# Tuning an antibody Fv against an archaeal hydrogenase maturation protease

The target was a hydrogenase maturation protease from Archaea, possibly one domain of it: MRIGIIGPGKLKKKEEIKKVAEILSKLDVEIVMTPDKKSTSEFFAKEYLEFGGQKVFIVVPLEDKEFGYSWVNLELGENINCISWRNQPERLNEECDVLISLGYSVGGLIEIGYSKWFKKKPVYILEEFVDSKLPEELEESLDLIYLKIDDLEDRLKDEK

The starting design was an antibody Fv: VH: QVQLEQSGAEVKKPGSSVKVSCKASGPTGKYYQISWVRQAPGQGLEWMGRISPSSGYTNYAQKFQGRVTFTADKSTATSYMELRSLKSEDTAVYYCARSDAILSPLTFAVWGLGTTVTVSS VL: DIVMTQSPLSLPVIPGEPASISCRSSQSLVRSGGTTYLDWYLQKPGQSPQLLIYLASNRFSGVPDRFSGSGSGTDFTLTISRVEAEDVGVYYCLQSLQSESPTFGGGTKLEIK

This is the structural model for those sequences.
């Protein structure tokens, strides 16, 4: 199973991120993400690898001439070229079976929204990282799963 | 491009300790791991464990747990392996090897030349 | 720990002919995402090991295309399409599926007749 990790640009809740990284590092899973330098995603990837995590794939637009990609930490995994930033949310969803949100951001909401077009893939929103649920109206179009970090391992084993 | 330079050969008595160094030179990133792998005379390769120099995190093979210590000095780009309570069966060539997450965290793309440690009375 | 078994132990070959080296693991090396955690190394006489193939089938930079890796699950093969004199040495497979206990195979010595 490949898990797409999404999170905000600001680094917060380091201890909670470490818990998620340790859990996922011991499961039969691989990680797909875009780890911006100094972000929640970058810290997660570093901790995941330090705990013995096997594989990180980096969705990054290696051909993007509009913005570039200098803020992505390419040292943390194998690149998957998504061509442009406009394609990044689609390619992330294409490469993973499940999304896990480590907090909300505009980019993260775009990635969550794209899950509708990938058979409404499960989107795990970890309650320790958010102040509130997304609007209830979205539950008809998305498969949103709110849970505590401590329940994550058991829930992922049911996804198989 | 990246090269790993190891310290010289050592002759040790049983019960003593040895500390082998591994200095990285050339263009290096920040997120790599150094593994230690040994090879007894006429035998195969045996992984001893790894260190992440950026964090100091270590992982030791069960066989060596309690007898080996890895350290790293980021300012000199040098990693160290110390093996204690040496026995004659610890006679081997000790290699350091570098891996980067770009390929795989335990894919050893760069190797040192090895350090021969001889344990004899 | 995952046991890695290599065969043959010794392989005498004639330059210009093909060679195949087998590696078998005691359990599958494939994670559910499809990645296979099996690498191949060559140790030439008097030298340190060098990476040939990573993650079952990817040639490392600078490795001649006469080397290829194949296999699935528990059975893996390193193939040399045309053996050259410089290919002499001991070939090792490595599993890295268990990041806390990676293990090497016992080695296959390739010799020129």
């Amino acid at each position: 199973m490949r898990i797409g990790i999404i999170g905000p640009g600001k680094l917060k809740k380091k201890e909670e991120i470490k818990k998620v990284a340790e859990i996922l590092s011991k499961l039969d899973v691989e990680i797909v993400m875009t780890p911006d330098k100094k972000s929640t995603s970058e810290f997660f990837a570093k901790e995941y690898l330090e705990f013995g995590g096997q594989k990180v794939f980096i969705v990054v637009p290696l051909e993007d001439k509009e913005f570039g990609y200098s803020w992505v930490n390419l040292e943390l995994g194998e690149n998957i070229n998504c061509i442009s930033w406009r394609n990044q949310p689609e390619r992330l969803n294409e490469e993973c079976d499940v999304l896990i949100s480590l907090g909300y951001s505009v980019g993260g909401l775009i990635e969550i929204g794209y899950s509708k077009w990938f058979k409404k893939k499960p989107v795990y929103i970890l309650e320790e990282f958010v102040d509130s649920k997304l609007p209830e109206e979205l539950e008809e179009s998305l498969d949103l799963i709110y849970l505590k970090i401590d329940d994550l391992e058991d829930r992922l084993k049911d996804e198989k | 491009q990246v090269q790993l330079e190891q310290s010289g050969a050592e002759v040790k008595k049983p019960g003593s300790s040895v500390k082998v160094s591994c200095k990285a030179s050339g263009p290096t990133g920040k997120y790599y791991q150094i593994s230690w792998v040994r090879q007894a005379p006429g035998q195969g390769l045996e992984w001893m464990g790894r260190i992440s120099p950026s964090s100091g995190y270590t992982n030791y093979a069960q066989k060596f747990q309690g007898r080996v210590t890895f350290t790293a000095d980021k300012s000199t780009a040098t990693s160290y392996m110390e093996l204690r309570s040496l026995k004659s069966e610890d006679t081997a060539v000790y290699y350091c090897a570098r891996s980067d997450a770009i390929l795989s965290p335990l894919t050893f793309a760069v190797w040192g030349l090895g350090t021969t440690v001889t344990v004899s009375s | 720990d995952i046991v890695m078994t290599q065969s043959p132990l010794s392989l005498p070959v004639i330059p210009g002919e093909p060679a195949s080296i087998s590696c078998r693991s005691s359990q599958s090396l494939v994670r559910s995402g499809g990645t296979t955690y099996l690498d191949w190394y060559l140790q030439k006489p008097g030298q340190s090991p060098q990476l040939l193939i990573y993650l079952a089938s990817n040639r490392f930079s600078g490795v001649p295309d006469r080397f290829s890796g194949s296999g699935s699950g528990t059975d893996f093969t390193l193939t040399i399409s045309r053996v050259e004199a410089e290919d002499v040495g001991v070939y090792y497979c490595l599993q890295s599926l268990q990041s806390e206990s990676p293990t090497f195979g016992g080695g296959t010595k390739l010799e020129i007749k």

Numbering runs sequentially along each chain, and binder residues are marked VH or VL. All structures and binding effects described here come from computation, and none was measured.

The site centred on the target's helix carrying K46, L49 and E50, the following loop through Q54, and the strand beginning at K55. In the starting model, VH covered that helix and the nearby E75–L76 loop. VL reached Q54, along with M1, R2, D28 and E30. Each variant was built on the best design so far, the incumbent, and compared with it.

## 1. VH Y31->E, VH S52->N and VL G34->E

In CDR-H1, VH Y31 hydrogen-bonded to the target's K46 and lay against K46, E75 and L76. VH S52 in CDR-H2 hydrogen-bonded to target E50, while VL G34 in CDR-L1 had no consistent contact.

Together, the mutations were predicted to weaken binding, and the starting design stayed. The variant had no reliably modelled pose. Losing a ring and adding negative charge near an acidic surface could both have hurt, but no single mutation can be blamed.

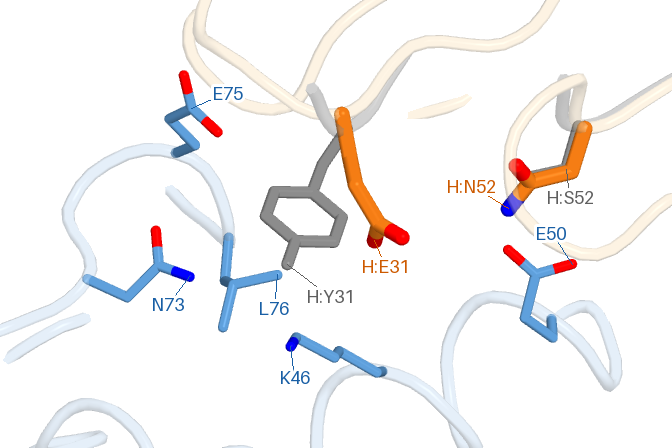
VH Y31->E and VH S52->N overlaid on the earlier pose, with old side chains in gray, new ones in orange and target residues, including K46, E50, E75 and L76, in blue. These views use one predicted model apiece and draw its polar contacts as dashes; only those that persist from model to model count as bonds in the text.

## 2. VL S99->F

VL S99, in CDR-L3, only grazed the target's G52 and Q54.

Phenylalanine here was expected to reduce affinity and was dropped. Its placement on the target was uncertain. A light contact need not mean spare room, and the ring may have been too large to fit beside this loop.

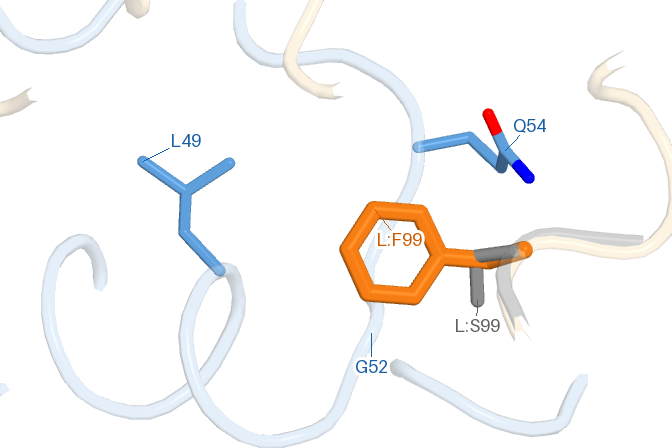
VL S99->F superimposed on the earlier pose, near target L49, G52 and Q54.

## 3. VL L55->F

VL L55 sat in CDR-L2 and made marginal contact with target K55.

Weaker binding was predicted for the swap, so the leucine remained. An aromatic ring can lie favorably against a lysine, but no dependable pose emerged, and the contacts leave the loss unexplained.

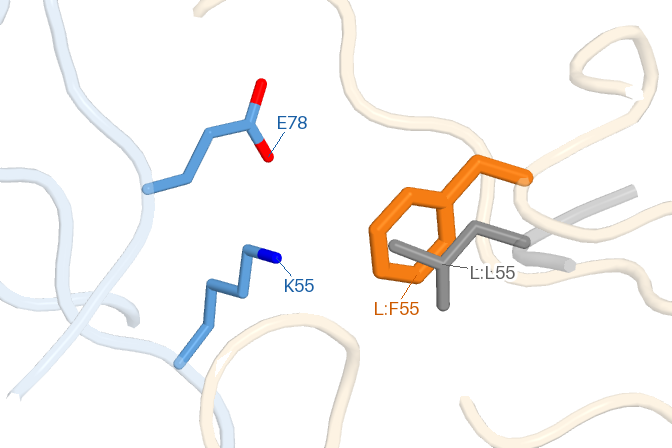
VL L55->F with target K55 and E78.

## 4. VH I102->T

In CDR-H3, VH I102 rested against target E75.

The mutation was expected to enhance affinity, and this variant became the incumbent. VH T102 still packed against E75, with no new hydrogen bond to explain the gain. Threonine keeps isoleucine's branched shape but is smaller and more polar, which may suit a charged neighbor better.

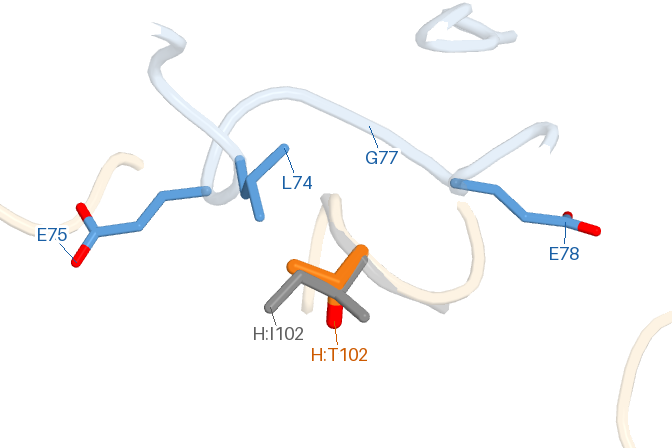
VH I102->T beside target L74, E75, G77 and E78.

## 5. VH A101->S

One position earlier, VH A101 nestled against the target's L49 and L76.

Serine was predicted to weaken binding sharply and was not kept. The complex could no longer be modelled with confidence. A hydroxyl pressed between leucines would probably give up water without finding a partner, making this tiny addition costly.

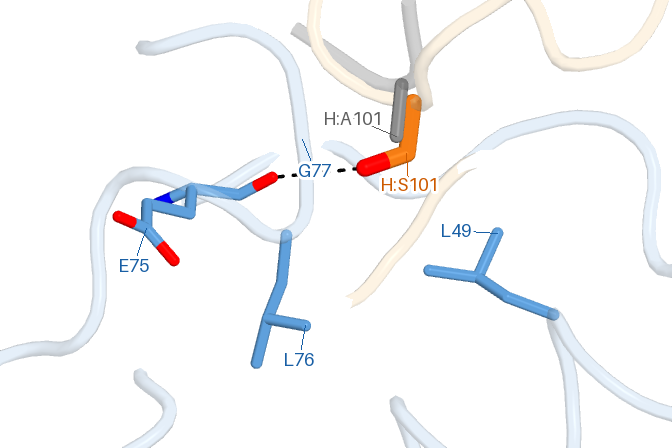
VH A101->S among target L49, E75, L76 and G77.

## 6. VH Y57->F

The ring of VH Y57, in CDR-H2, lay against target E50 and F51 at the end of the helix.

Removing its hydroxyl was expected to reduce affinity, and tyrosine was retained. VH F57 touched the same residues, so the contacts do not account for the difference. The more polar ring may simply have suited a spot next to a glutamate.

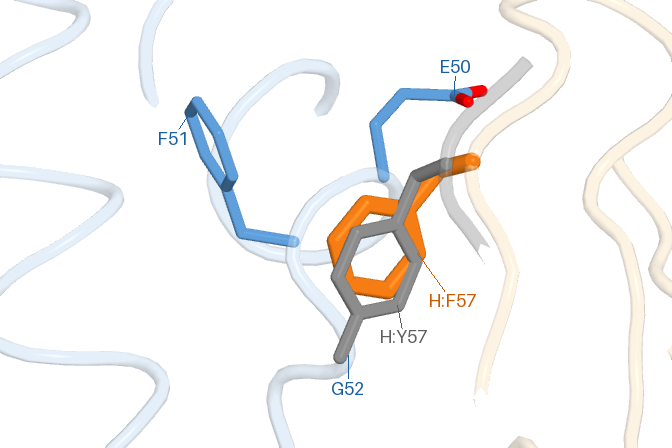
VH Y57->F against target E50, F51 and G52.

## 7. VH Y31->L

In the incumbent's model, VH Y31 packed against target L76.

The prediction for leucine was much weaker binding, which left the incumbent in place. No trustworthy pose was found. Hydrophobicity alone was apparently insufficient. Leucine, like the glutamate in variant 1, lacks the long, flat, hydroxyl-tipped side chain that had spanned L76 and K46 in the starting model.

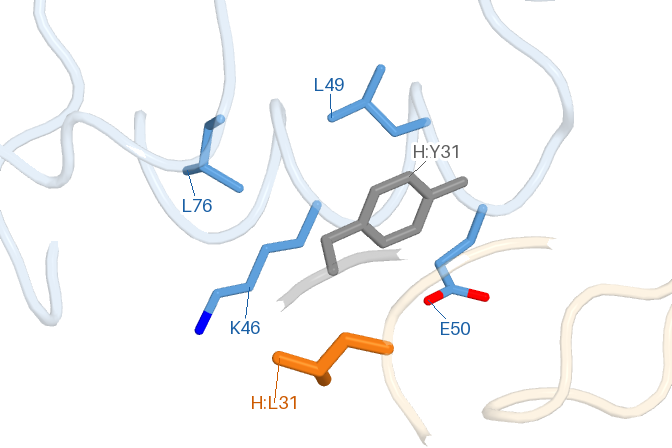
VH Y31->L overlaid on the earlier pose, with target K46, L49, E50 and L76.

## 8. VL G33->K

With no side chain, VL G33 in CDR-L1 met the target only through a backbone hydrogen bond to R2.

Lysine was expected to enhance affinity greatly, and the variant took over as incumbent. VL K33 ran along target R2, E95 and C96, hydrogen-bonded to the backbone of E94 and formed a salt bridge with D97. A long, positively charged side chain probably paid off by reaching this previously unused acidic patch.

Other contacts shifted too. VH R50 engaged target G52, and VH S52 moved its hydrogen bond from the side chain of E50 to its backbone. VL R31 lost its salt bridge with D28, and VL S32 its bond to M1.

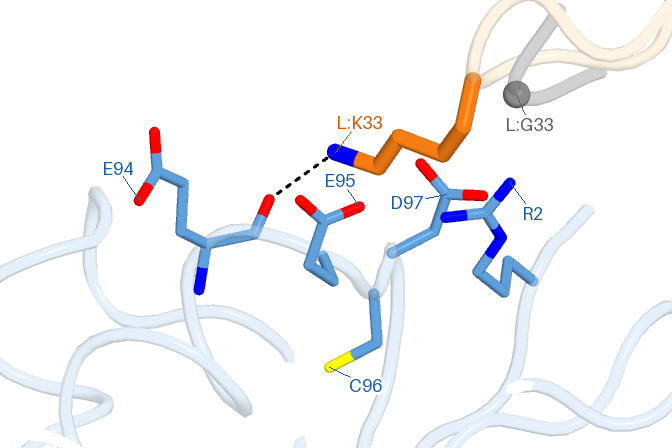
VL G33->K with target R2, E94, E95, C96 and D97.

## 9. VH S52->N, VL K33->W and VL S99->Y

VH S52 touched target E50 and bonded to its backbone, and VL K33 held the patch around D97. VL S99 by now hydrogen-bonded to target D28.

This combination was predicted to weaken binding severely and was discarded. It produced no credible pose. Tryptophan cannot make lysine's salt bridge, and a ring at VL 99 had already fared poorly in variant 2. Either could have contributed, as could the asparagine, which was never tested alone.

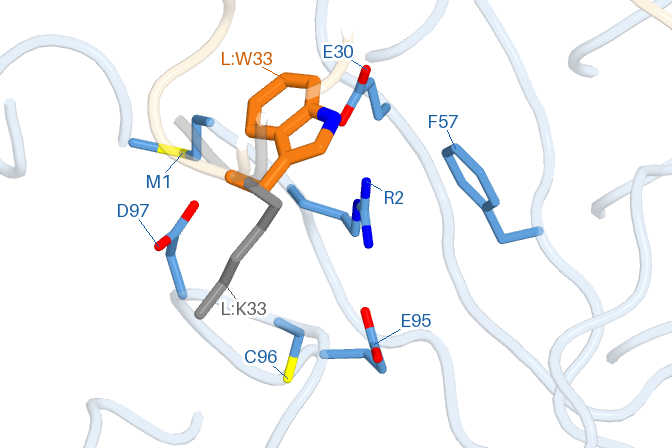
VL K33->W superimposed on the earlier pose, near target R2, E95, C96 and D97.

## 10. VH P105->S

VH P105, in CDR-H3, leaned on target Q54 and K55.

Predicted affinity was essentially unchanged, so the proline stayed. VH S105 still packed against Q54 and hydrogen-bonded to the backbones of G53 and Q54, helped perhaps by the backbone NH that proline lacks. VL R31 also regained its salt bridge with D28.

However, VL T35 lost contact with target F57, VL Y37 with K55, and VL S99 lost its backbone bond to D28. The gains and losses seem to have cancelled.

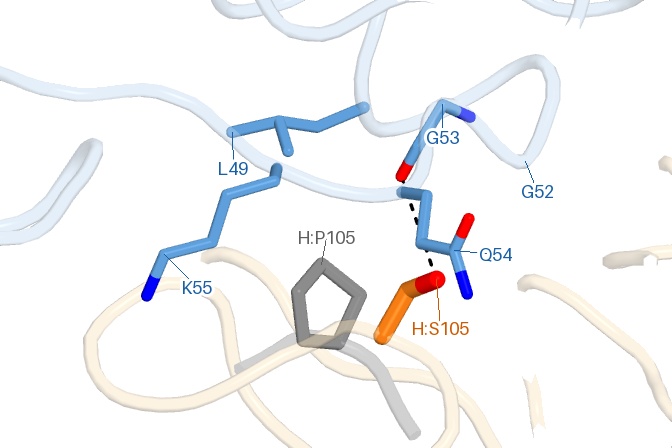
VH P105->S alongside target G52, G53, Q54 and K55.

## 11. VH L106->Y, VL R31->K and VL E100->Y

VH L106 in CDR-H3 had no lasting contact, and VL E100 in CDR-L3 just brushed target K26. VL R31 in CDR-L1 packed against D28 and E30 and hydrogen-bonded to Q54 and the D28 backbone.

The trio was predicted to strengthen binding, and all three mutations entered the incumbent. VH Y106 lay on target G52 and bonded to its backbone. VL Y100 packed against K26 and G52, hydrogen-bonding to S25 and the backbone of F51. VL K31 kept the D28 backbone bond and the E30 contact but let go of Q54.

Elsewhere, VH Y57 gained a hydrogen bond to target K18, and VH R50 switched its bond from the backbone of G52 to that of E50. Glycine leaves the backbone accessible, so the tyrosines plausibly helped by covering it and bonding there, though the credit cannot be divided among the mutations.

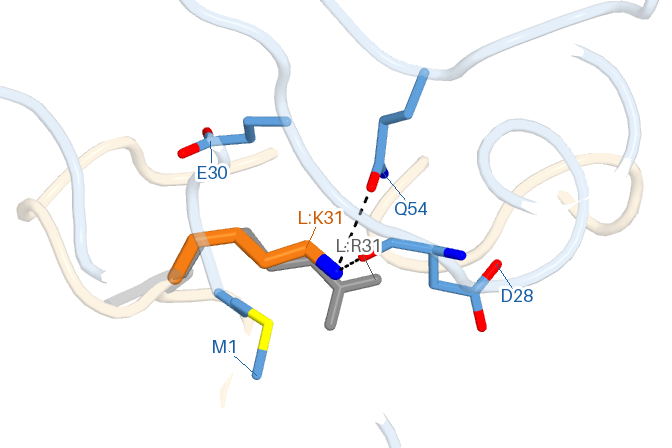
VL R31->K with target M1, D28, E30 and Q54.

## 12. VH Y57->S

VH Y57 now combined its packing on target E50 and F51 with the hydrogen bond to K18.

Serine was expected to reduce affinity markedly and went no further. VH S57 touched only F51, while VH S55 lost its bonds to E50 and VH R50 its packing on G52. Taken with variant 6, this suggests that the position needed both parts of tyrosine, since neither a bare ring nor a short hydroxyl matched it.

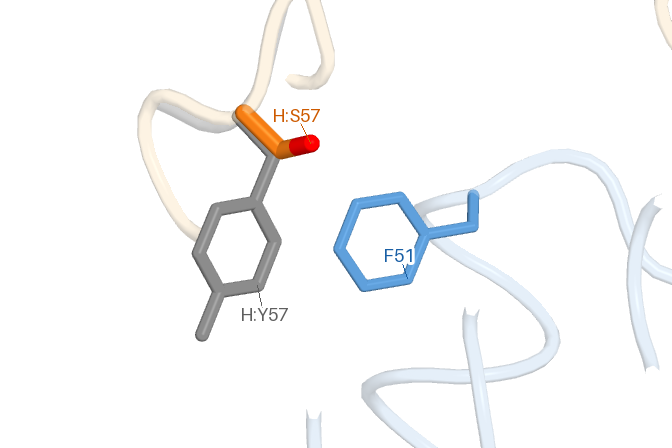
VH Y57->S near target F51, with the old binder overlaid on the new pose.

## 13. VL Y100->D

VL Y100 spanned two parts of the target, S25–K26 and F51–G52.

With aspartate, binding was predicted to weaken substantially, and the incumbent stood. VL D100 made no consistent contact, even with the positively charged K26. VH R50 and VH S52 lost their bonds to the E50 backbone, and gains elsewhere, including a salt bridge from VL K31 to D28, did not compensate. Like the original glutamate, aspartate engaged little here, suggesting that the position rewarded tyrosine's ring and hydroxyl more than negative charge.

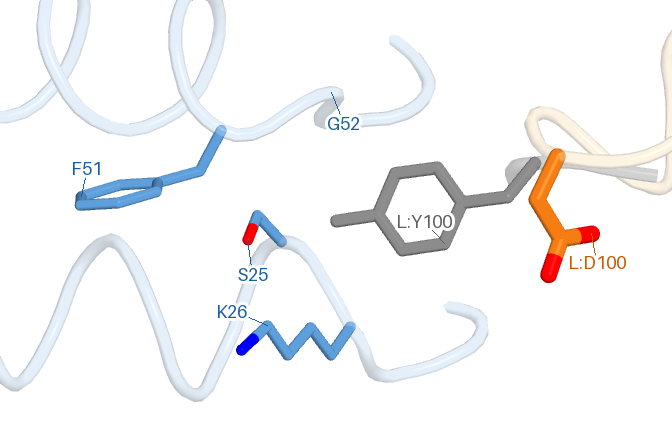
VL Y100->D with target S25, K26, F51 and G52.

## 14. VL Y37->N

VL Y37, in CDR-L1, hydrogen-bonded to target E30 and packed against E30, Q54 and K55.

This mutation was expected to reduce affinity considerably, so it was left out. VL N37 made only a hydrogen bond to Q54, and contacts around target E50 and G52 rearranged. Asparagine was probably too short to reach E30 and too small to replace the ring's packing.

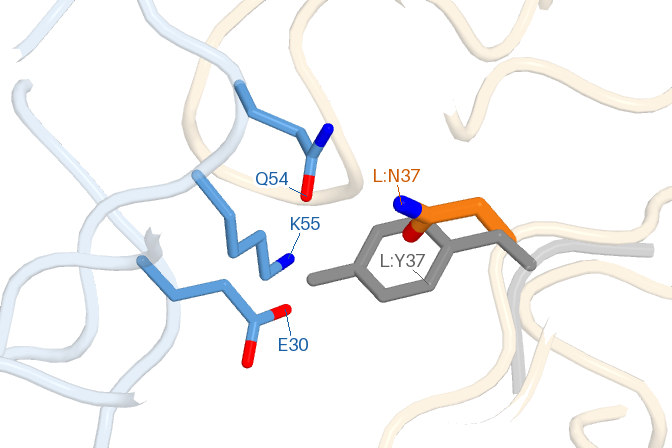
VL Y37->N beside target E30, Q54 and K55.

## The final design

The best design overall was variant 11: VH: QVQLEQSGAEVKKPGSSVKVSCKASGPTGKYYQISWVRQAPGQGLEWMGRISPSSGYTNYAQKFQGRVTFTADKSTATSYMELRSLKSEDTAVYYCARSDATLSPYTFAVWGLGTTVTVSS VL: DIVMTQSPLSLPVIPGEPASISCRSSQSLVKSKGTTYLDWYLQKPGQSPQLLIYLASNRFSGVPDRFSGSGSGTDFTLTISRVEAEDVGVYYCLQSLQSYSPTFGGGTKLEIK

It carried VH I102->T, VH L106->Y, VL R31->K, VL G33->K and VL E100->Y. Its interface was modelled with confidence, and it was predicted to bind far more strongly than the starting design.

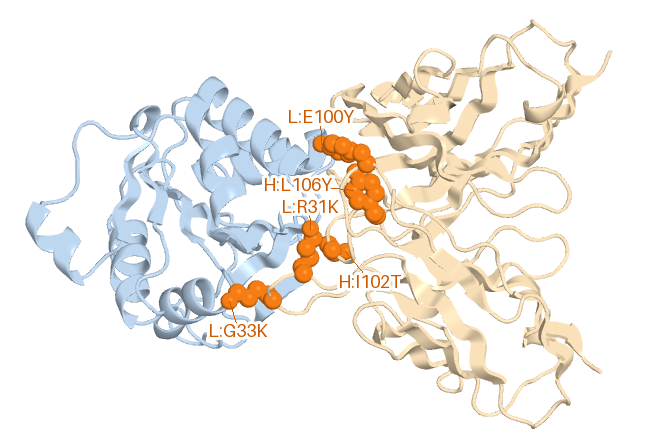
The final complex, with the target in pale blue, the binder in pale orange and side chains that differ from the start as orange spheres.

## What this target wants from a binder

The predictions favored tyrosines that both packed and hydrogen-bonded: VH Y31 at target K46 and L76, VH Y57 at K18, E50 and F51, VL Y37 at E30, Q54 and K55, and VL Y100 between S25 and G52. VH Y106 on G52 fitted the pattern, though it was never tested alone.

They also favored a long, positive side chain at VL 33 for the patch around target D97, a small nonpolar one at VH 101 against L49 and L76, and threonine over isoleucine at VH 102 beside E75. VH 105 accepted proline or serine. Around these, CDR-H2 serines bonded to target E50, and the backbones of VH L103, VL S96 and VL L97 held K55 and Q54.

The changes to avoid, by these predictions, were shrinking the tested tyrosines, removing the hydroxyl at VH 57, adding one at VH 101, and introducing bulky rings at VL 55 or VL 99.